User: The target is a DUF3077 domain-containing protein from Pseudomonas viridiflava.

Target sequence: QPLFSVNAGDSCEEALEHASVLTDCINKLTLQAGMNDDSSAAWAAHYLGDMVKAIIDDVTTSLQFPAEDRP

Starting binder sequence: SERRARLEKAAEKIAETIVEGAKRKVEELEGEDGPEAEKKKKIAVEAAVKALEVIAEEFPDLDVEDLIEEVRELLNN

The predicted pose of the binder on its target:
Amino acid sequence: QPLFSVNAGDSCEEALEHASVLTDCINKLTLQAGMNDDSSAAWAAHYLGDMVKAIIDDVTTSLQFPAEDRP
Amino acid sequence: SERRARLEKAAEKIAETIVEGAKRKVEELEGEDGPEAEKKKKIAVEAAVKALEVIAEEFPDLDVEDLIEEVRELLNN
Repeated sequence: QPLFSVNAGDSCEEALEHASVLTDCINKLTLQAGMNDDSSAAWAAHYLGDMVKAIIDDVTTSLQFPAEDRP
Repeated sequence: SERRARLEKAAEKIAETIVEGAKRKVEELEGEDGPEAEKKKKIAVEAAVKALEVIAEEFPDLDVEDLIEEVRELLNN
């Protein structure tokens, strides 16, 4: 499966891996914002959250519109 | 070590995406005049810089300082 897959599943897996890294960063930033009263960390977490949302929306769209060019 | 290499590649792409997103947000706000647009630009840039800094904490082998400087320069114009 992972060796020769050229379908939307491979692209979605990479996208979700990026979302996973972003979520780790969000957890650090929200903790920092809460413990240190650091609004800059809160804004950064919000920014990364927008990126995660965009990634999830892209994955959802890919699952609804499978690639027509697949062999 | 393969997993570490994959995660470093992902972190690098995320850092580049953070810079691209900051550029797009500033460009979007340049279509709006006024002090509120300038404040929103500053918030967007500072948020992107903070995000790059936390990525560097997670992946200390990534050198994000050039990217941080690039993002900060968005406010100089």

Model: All structures and binding effects here are a model's predictions, with no experiment behind them.

User: The first candidate has the binder mutations A47->V and E58->Y. A47 rests against target W43 and Y47, and E58 forms a salt bridge with target K28. What happens?

Model: The pair is predicted to destabilize the complex. The binder gets no reliable placement, so neither mutation can be singled out. The starting design remains the current lead.

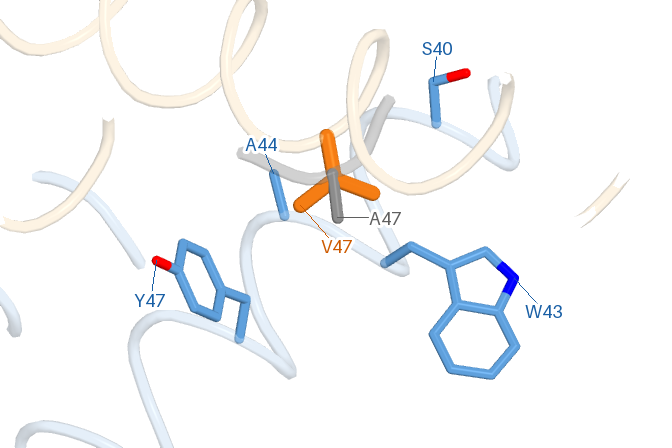
A47->V beside target W43, A44 and Y47, with the old side chain gray, the new one orange and target residues blue. These views use one predicted model apiece and draw its polar contacts as dashes; some don't hold up in repeat predictions, and the text doesn't count them.

User: What about R6->Y, I18->R and A22->R? R6 pairs with target E17. I18 and A22 make backbone hydrogen bonds to target Y47, and I18 also touches Y47, L48 and M51.

Model: These are predicted to destabilize the complex greatly, leaving the pose uncertain. Placing charged arginines by a largely nonpolar patch may be costly, as may losing the salt bridge.

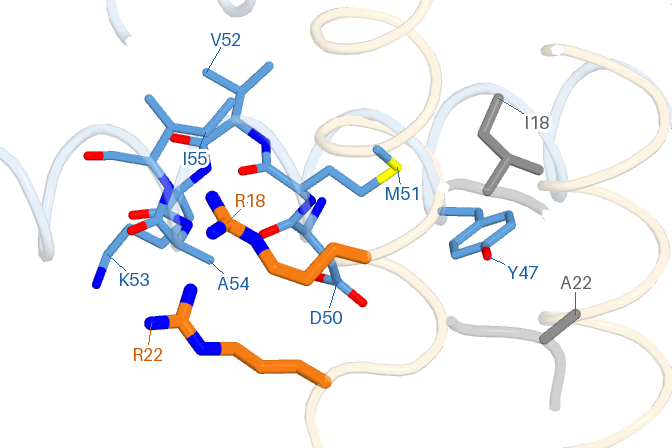
I18->R and A22->R overlaid on the earlier pose, near target Y47 and M51.

User: Next are A22->P and A47->Q. A22 has its backbone bond to target Y47, and A47 touches target W43 and Y47.

Model: This candidate is predicted to stabilize the complex and becomes the current lead. Q47 lies against target W43, A44 and Y47. P22 only grazes target Y47, which now bonds to the backbone of binder G21. The longer glutamine may fill space that alanine leaves open, though either mutation could be responsible.

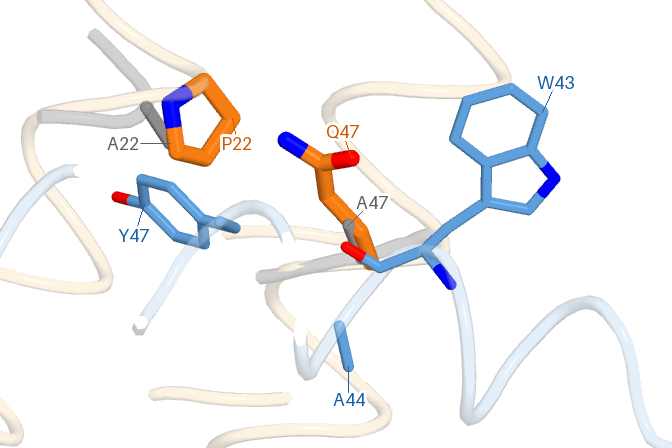
A47->Q and A22->P with target W43, A44 and Y47.

User: And R6->S with A48->Q? R6 pairs with target E17, while A48 just brushes target Y47.

Model: A large destabilization is predicted, with no dependable pose. Serine cannot form the salt bridge, and glutamine may be too big for position 48.

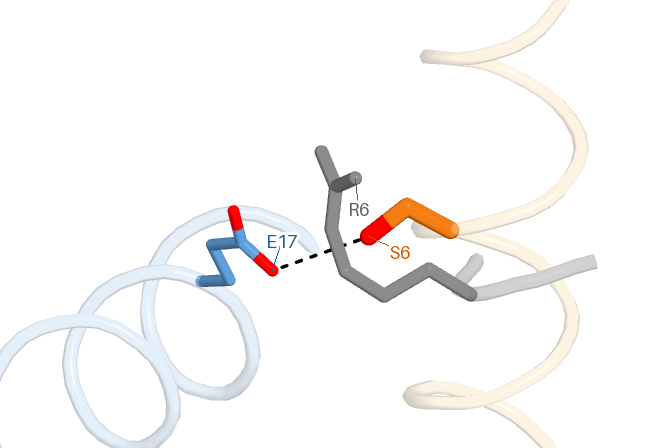
R6->S with target E17.

User: How do A48->P and E58->H fare? A48 is at the edge of target Y47, and E58 pairs with target K28 but sits near the like-charged D24.

Model: They are predicted to destabilize the complex severely, and the binding mode is unresolved. Proline lacks the backbone hydrogen a helix needs, so it may distort the binder's second helix.

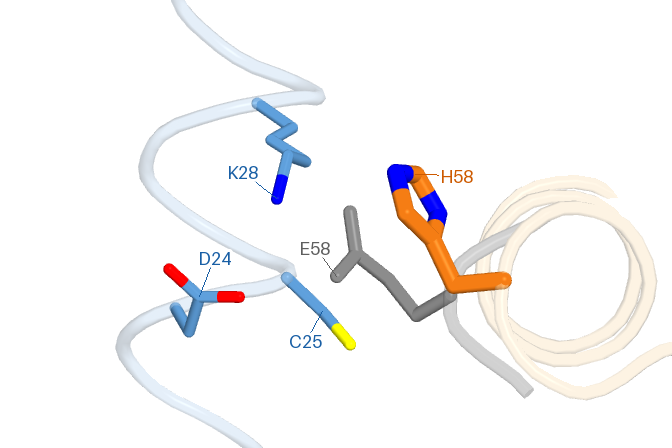
E58->H overlaid on the earlier pose, near target D24, C25 and K28.

User: Consider R6->V, A51->L and V54->I. R6 pairs with target E17, A51 touches target L48, and V54 meets target C25 and L29.

Model: The prediction is a much less stable complex with no clear pose. Enlarging A51 and V54 may overfill a snug interface, although the loss of R6 could also matter.

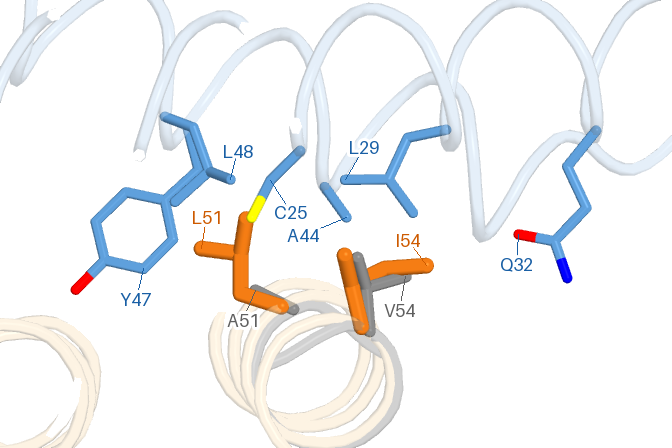
V54->I and A51->L overlaid on the earlier pose, near target C25, L29 and L48.

User: What of A10->E, K13->R, I14->L and A51->R? A10, K13 and I14 all contact target H18. I14 also reaches target V21 and L22, and A51 meets target L48.

Model: Together they are predicted to destabilize the complex strongly. With no trustworthy pose the cause is open, but a long, charged arginine seems ill suited to facing target L48.

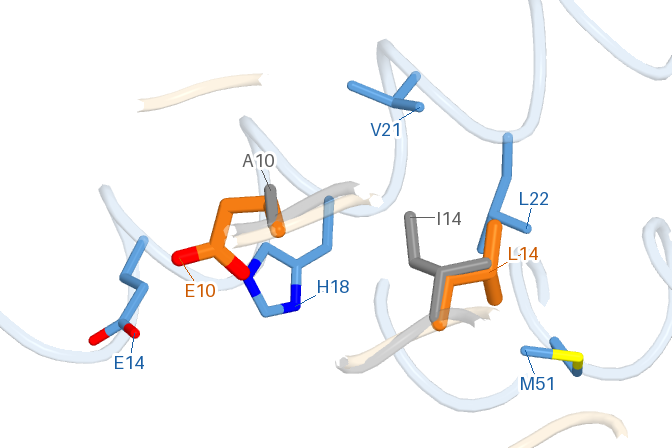
I14->L and A10->E overlaid on the earlier pose, near target H18, V21 and L22.

User: Another candidate combines R6->Y, A48->L, V54->I and E58->H. The old residues meet target E17, Y47, C25 with L29, and K28, respectively.

Model: This is also predicted to destabilize the complex greatly, without a settled pose. It gives up salt bridges and adds bulk between the helices, and either could be to blame.

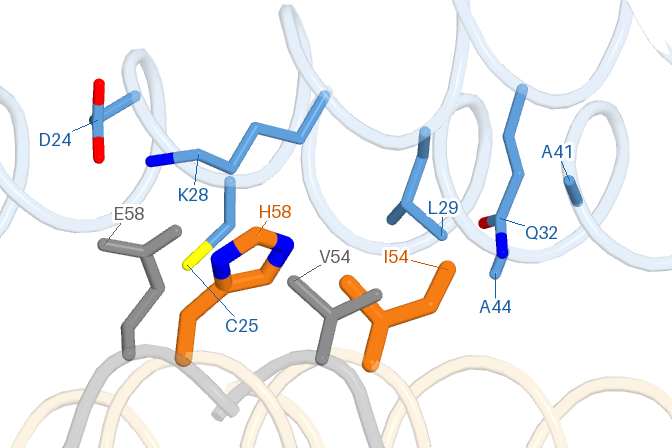
E58->H and V54->I overlaid on the earlier pose, near target D24, C25, K28 and L29.

User: What follows from R6->E, K13->E, I14->L and F59->T? R6 pairs with target E17, K13 and I14 touch target H18, and I14 and F59 cover target V21, with I14 also against L22.

Model: Predicted stability falls sharply, and the binder's position is undetermined. The new glutamates may be repelled by the acidic surface around target E17, and threonine offers target V21 less cover.

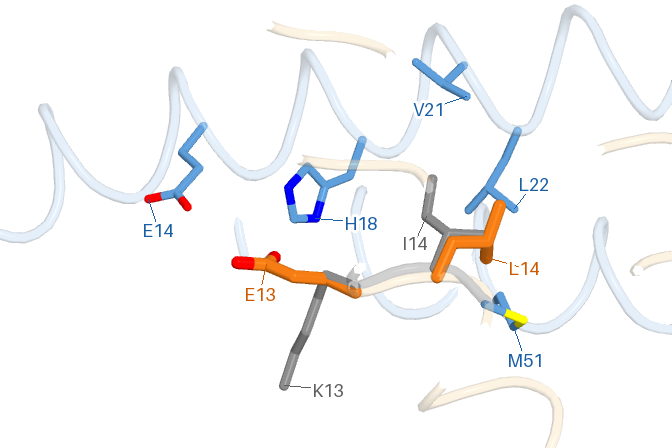
I14->L and K13->E overlaid on the earlier pose, near target H18, V21 and L22.

User: Now take G21->D, Q47->I and F59->Y. G21's backbone bonds to target Y47, Q47 touches target W43, A44 and Y47, and F59 lies on target V21.

Model: These mutations are predicted to stabilize the complex, making this the current lead. D21 touches and hydrogen-bonds to target Y47, I47 sits against target W43 and Y47, and Y59 keeps the contact with target V21. Binder I18 loses its bond to target Y47 and its contact with M51. Isoleucine plausibly suits the aromatic rings and aspartate the tyrosine hydroxyl, but the credit cannot be divided.

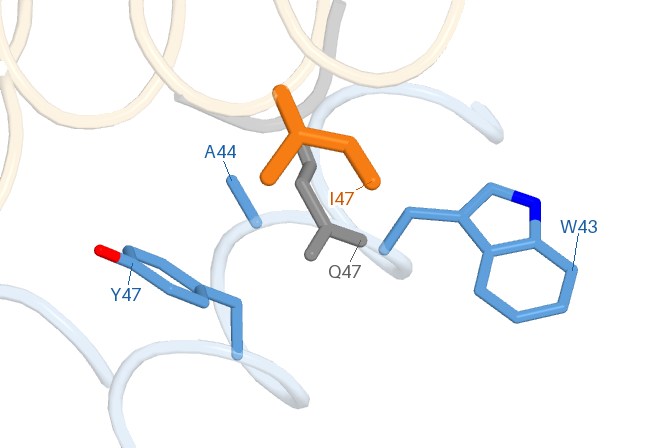
Q47->I with target W43, A44 and Y47.

User: What about R3->K, A51->V, E57->Q and Y59->A? R3 has no lasting target contact, A51 touches target L48, E57 skims target Q32, and Y59 covers target V21.

Model: The set is predicted to destabilize the complex. K3 stays free, V51 still meets target L48, and Q57 hydrogen-bonds to target K28. A59 no longer reaches target V21, and binder K50 loses target A44. Losing the ring at 59, or crowding at 51, may outweigh the new bond.

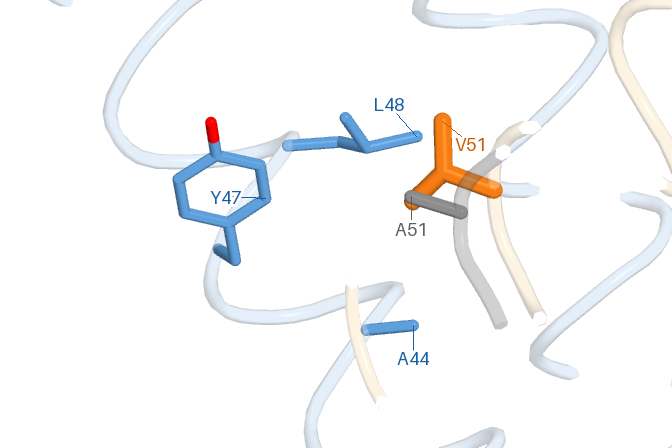
A51->V with target A44, Y47 and L48.

User: And A10->T, A11->H, K50->Y and E58->R? A10 touches target H18, A11 grazes target V21, and E58 pairs with target K28. K50 runs along target L29, S40, A41 and A44 and pairs with D38.

Model: They are predicted to destabilize the complex heavily, and no convincing pose emerges. Tyrosine cannot replace the charge pairing with target D38, and R58 may repel target K28.

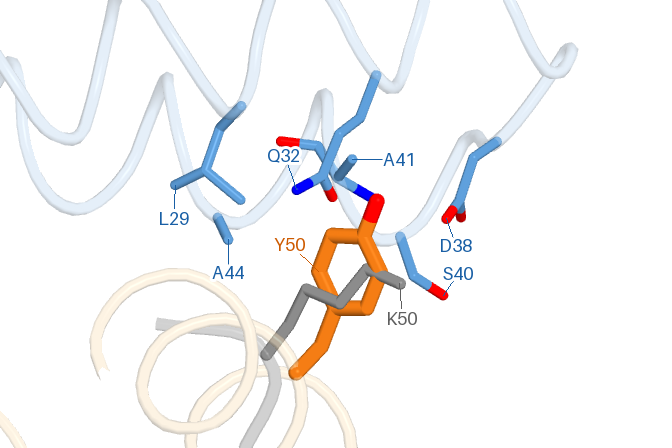
K50->Y overlaid on the earlier pose, near target L29, D38, S40, A41 and A44.

User: How about A10->S and K40->R? A10 touches target H18, and K40 makes no regular contact with the target.

Model: Predicted stability is essentially unchanged, so the current lead stands. S10 hydrogen-bonds to target H18, while R40 stays out of contact. The new bond may only repay the cost of taking the hydroxyl away from water.

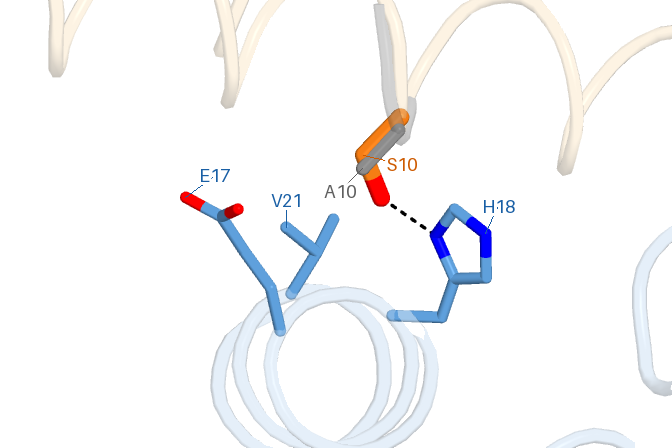
A10->S with target E17, H18 and V21.

User: Next come R3->F, T17->S, I18->M and K50->H. R3 is free, T17 touches target M51, I18 touches target Y47, and K50 reaches past target L29 and A44 to D38.

Model: This combination is predicted to destabilize the complex greatly. F3 is unengaged and S17 loses target M51, although M18 spans target Y47, L48 and M51. H50 keeps only target S40 and A41, so the lost salt bridge and packing there are a likely cost.

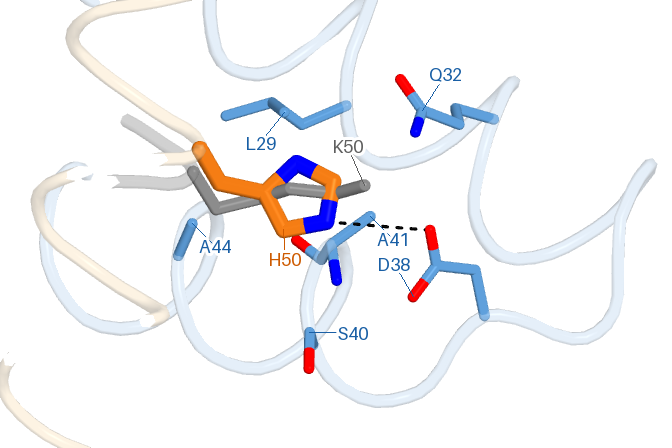
K50->H with target L29, D38, S40, A41 and A44.

User: What do R6->N, I18->F, I47->T and E58->D do? R6 and E58 pair with target E17 and K28, respectively. I18 and I47 touch target Y47, and I47 also meets target W43.

Model: A far less stable complex is predicted, with no credible pose. Threonine offers the aromatic patch less nonpolar surface and phenylalanine may crowd it, but the other mutations could contribute too.

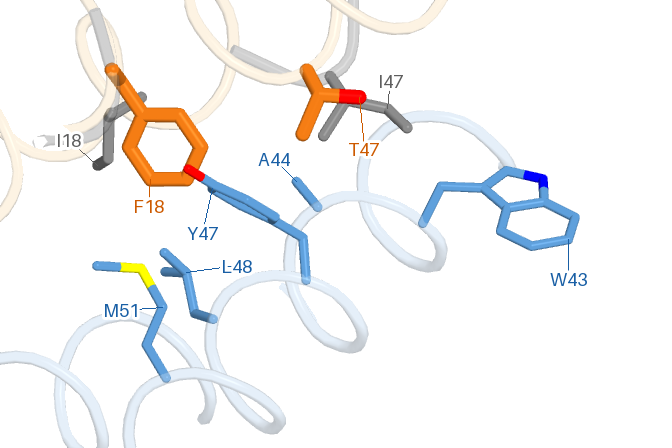
I47->T and I18->F overlaid on the earlier pose, near target W43, Y47 and M51.

User: And K50->H with just I18->V? I18 touches target Y47, and K50 has its salt bridge to target D38 and its contacts from L29 to A44.

Model: The pair is predicted to destabilize the complex. V18 still touches target Y47. H50 meets target S40 and A41 and hydrogen-bonds to D38, but misses L29 and A44. Histidine seems a poor substitute for lysine's reach and charge, though V18 may share the blame.

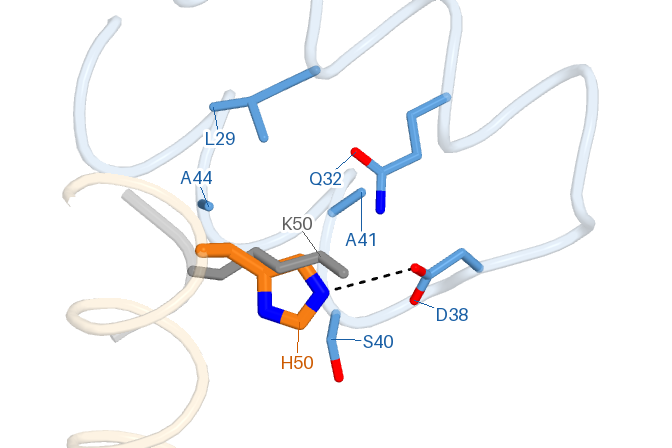
K50->H with target L29, D38, S40, A41 and A44.

User: Consider A10->S, P22->A, I43->E and E58->L. A10 touches target H18, and P22 and I43 have no persistent contacts. E58 pairs with target K28, close to the acidic D24.

Model: This candidate is predicted to stabilize the complex and takes over as the current lead. S10 bonds to target H18, while A22 and E43 stay out of contact. L58 nestles against target D24, C25 and K28, and binder E57 now touches target K28 and bonds to Q32. Leucine may help by adding packing and removing repulsion from target D24, though it is not isolated. A10->S made no clear predicted difference alongside K40->R.

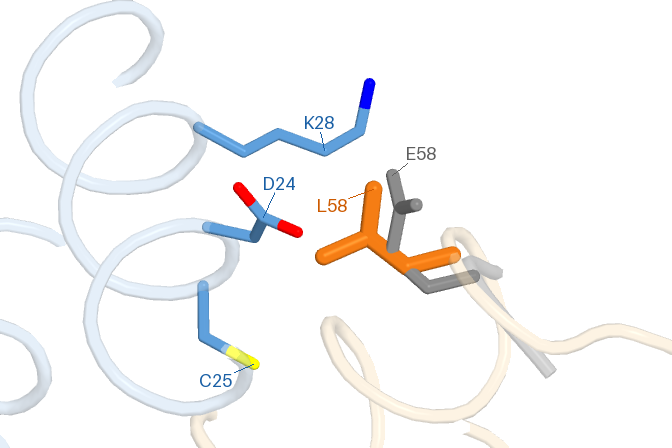
E58->L with target D24, C25 and K28.

User: What about R3->S, I47->A, K50->A and Y59->F? R3 brushes target E17, I47 touches target W43 and Y47, and Y59 covers target V21. K50 lies along target L29, A41 and A44 and pairs with D38.

Model: These are predicted to destabilize the complex by a wide margin. S3 is free and F59 keeps target V21, but A47 loses target W43, and A50 only skims target L29 and A44. Binder E57 also loses its bond to target Q32. The alanines probably leave gaps, and the salt bridge to target D38 is gone.

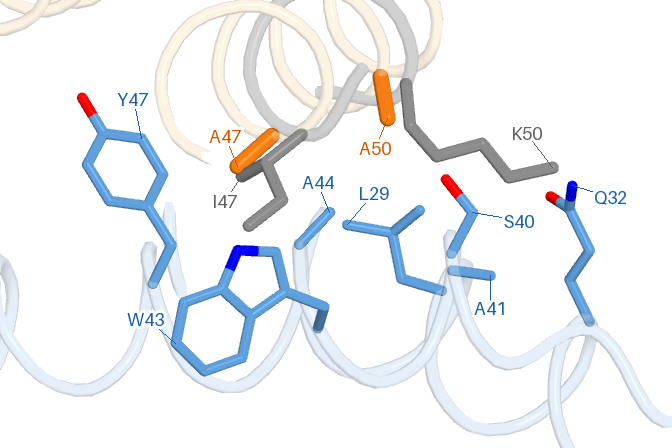
K50->A and I47->A with target L29, A41, W43, A44 and Y47.

User: Which design is best overall, and what does this target want from a binder?

Model: The best is the current lead, which differs from the start by A10->S, G21->D, I43->E, A47->I, E58->L and F59->Y. It is predicted to form a far more stable complex, with a confidently modelled interface.

Final binder sequence: SERRARLEKSAEKIAETIVEDAKRKVEELEGEDGPEAEKKKKEAVEIAVKALEVIAELYPDLDVEDLIEEVRELLNN

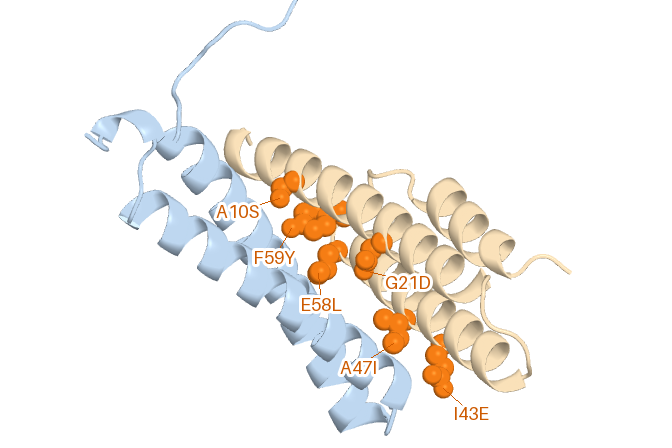
The whole final complex, with the target pale blue, the binder pale orange and side chains that differ from the start as orange spheres.

The predictions favor two binder helices with a closely fitted nonpolar center. Binder I18 and I47 cover the target's aromatic patch at W43 and Y47, with D21 hydrogen-bonding to the tyrosine. Binder L7, I14 and an aromatic residue at 59 cover target V21. Compact A51 faces target L48, while V54 and L58 fit around target C25 and K28.

Around that center they favor complementary polar groups: binder R6 for target E13 and E17, a long, positive K50 for target D38, and E57 for target K28 and Q32. Alanine or serine suits binder position 10, facing target H18.

The predictions argue against replacing binder R6, I14, I18 or K50, enlarging A48, A51 or V54, or shrinking the side chains at 47 and 59. Since every candidate carries several mutations, these preferences are inferences from combinations.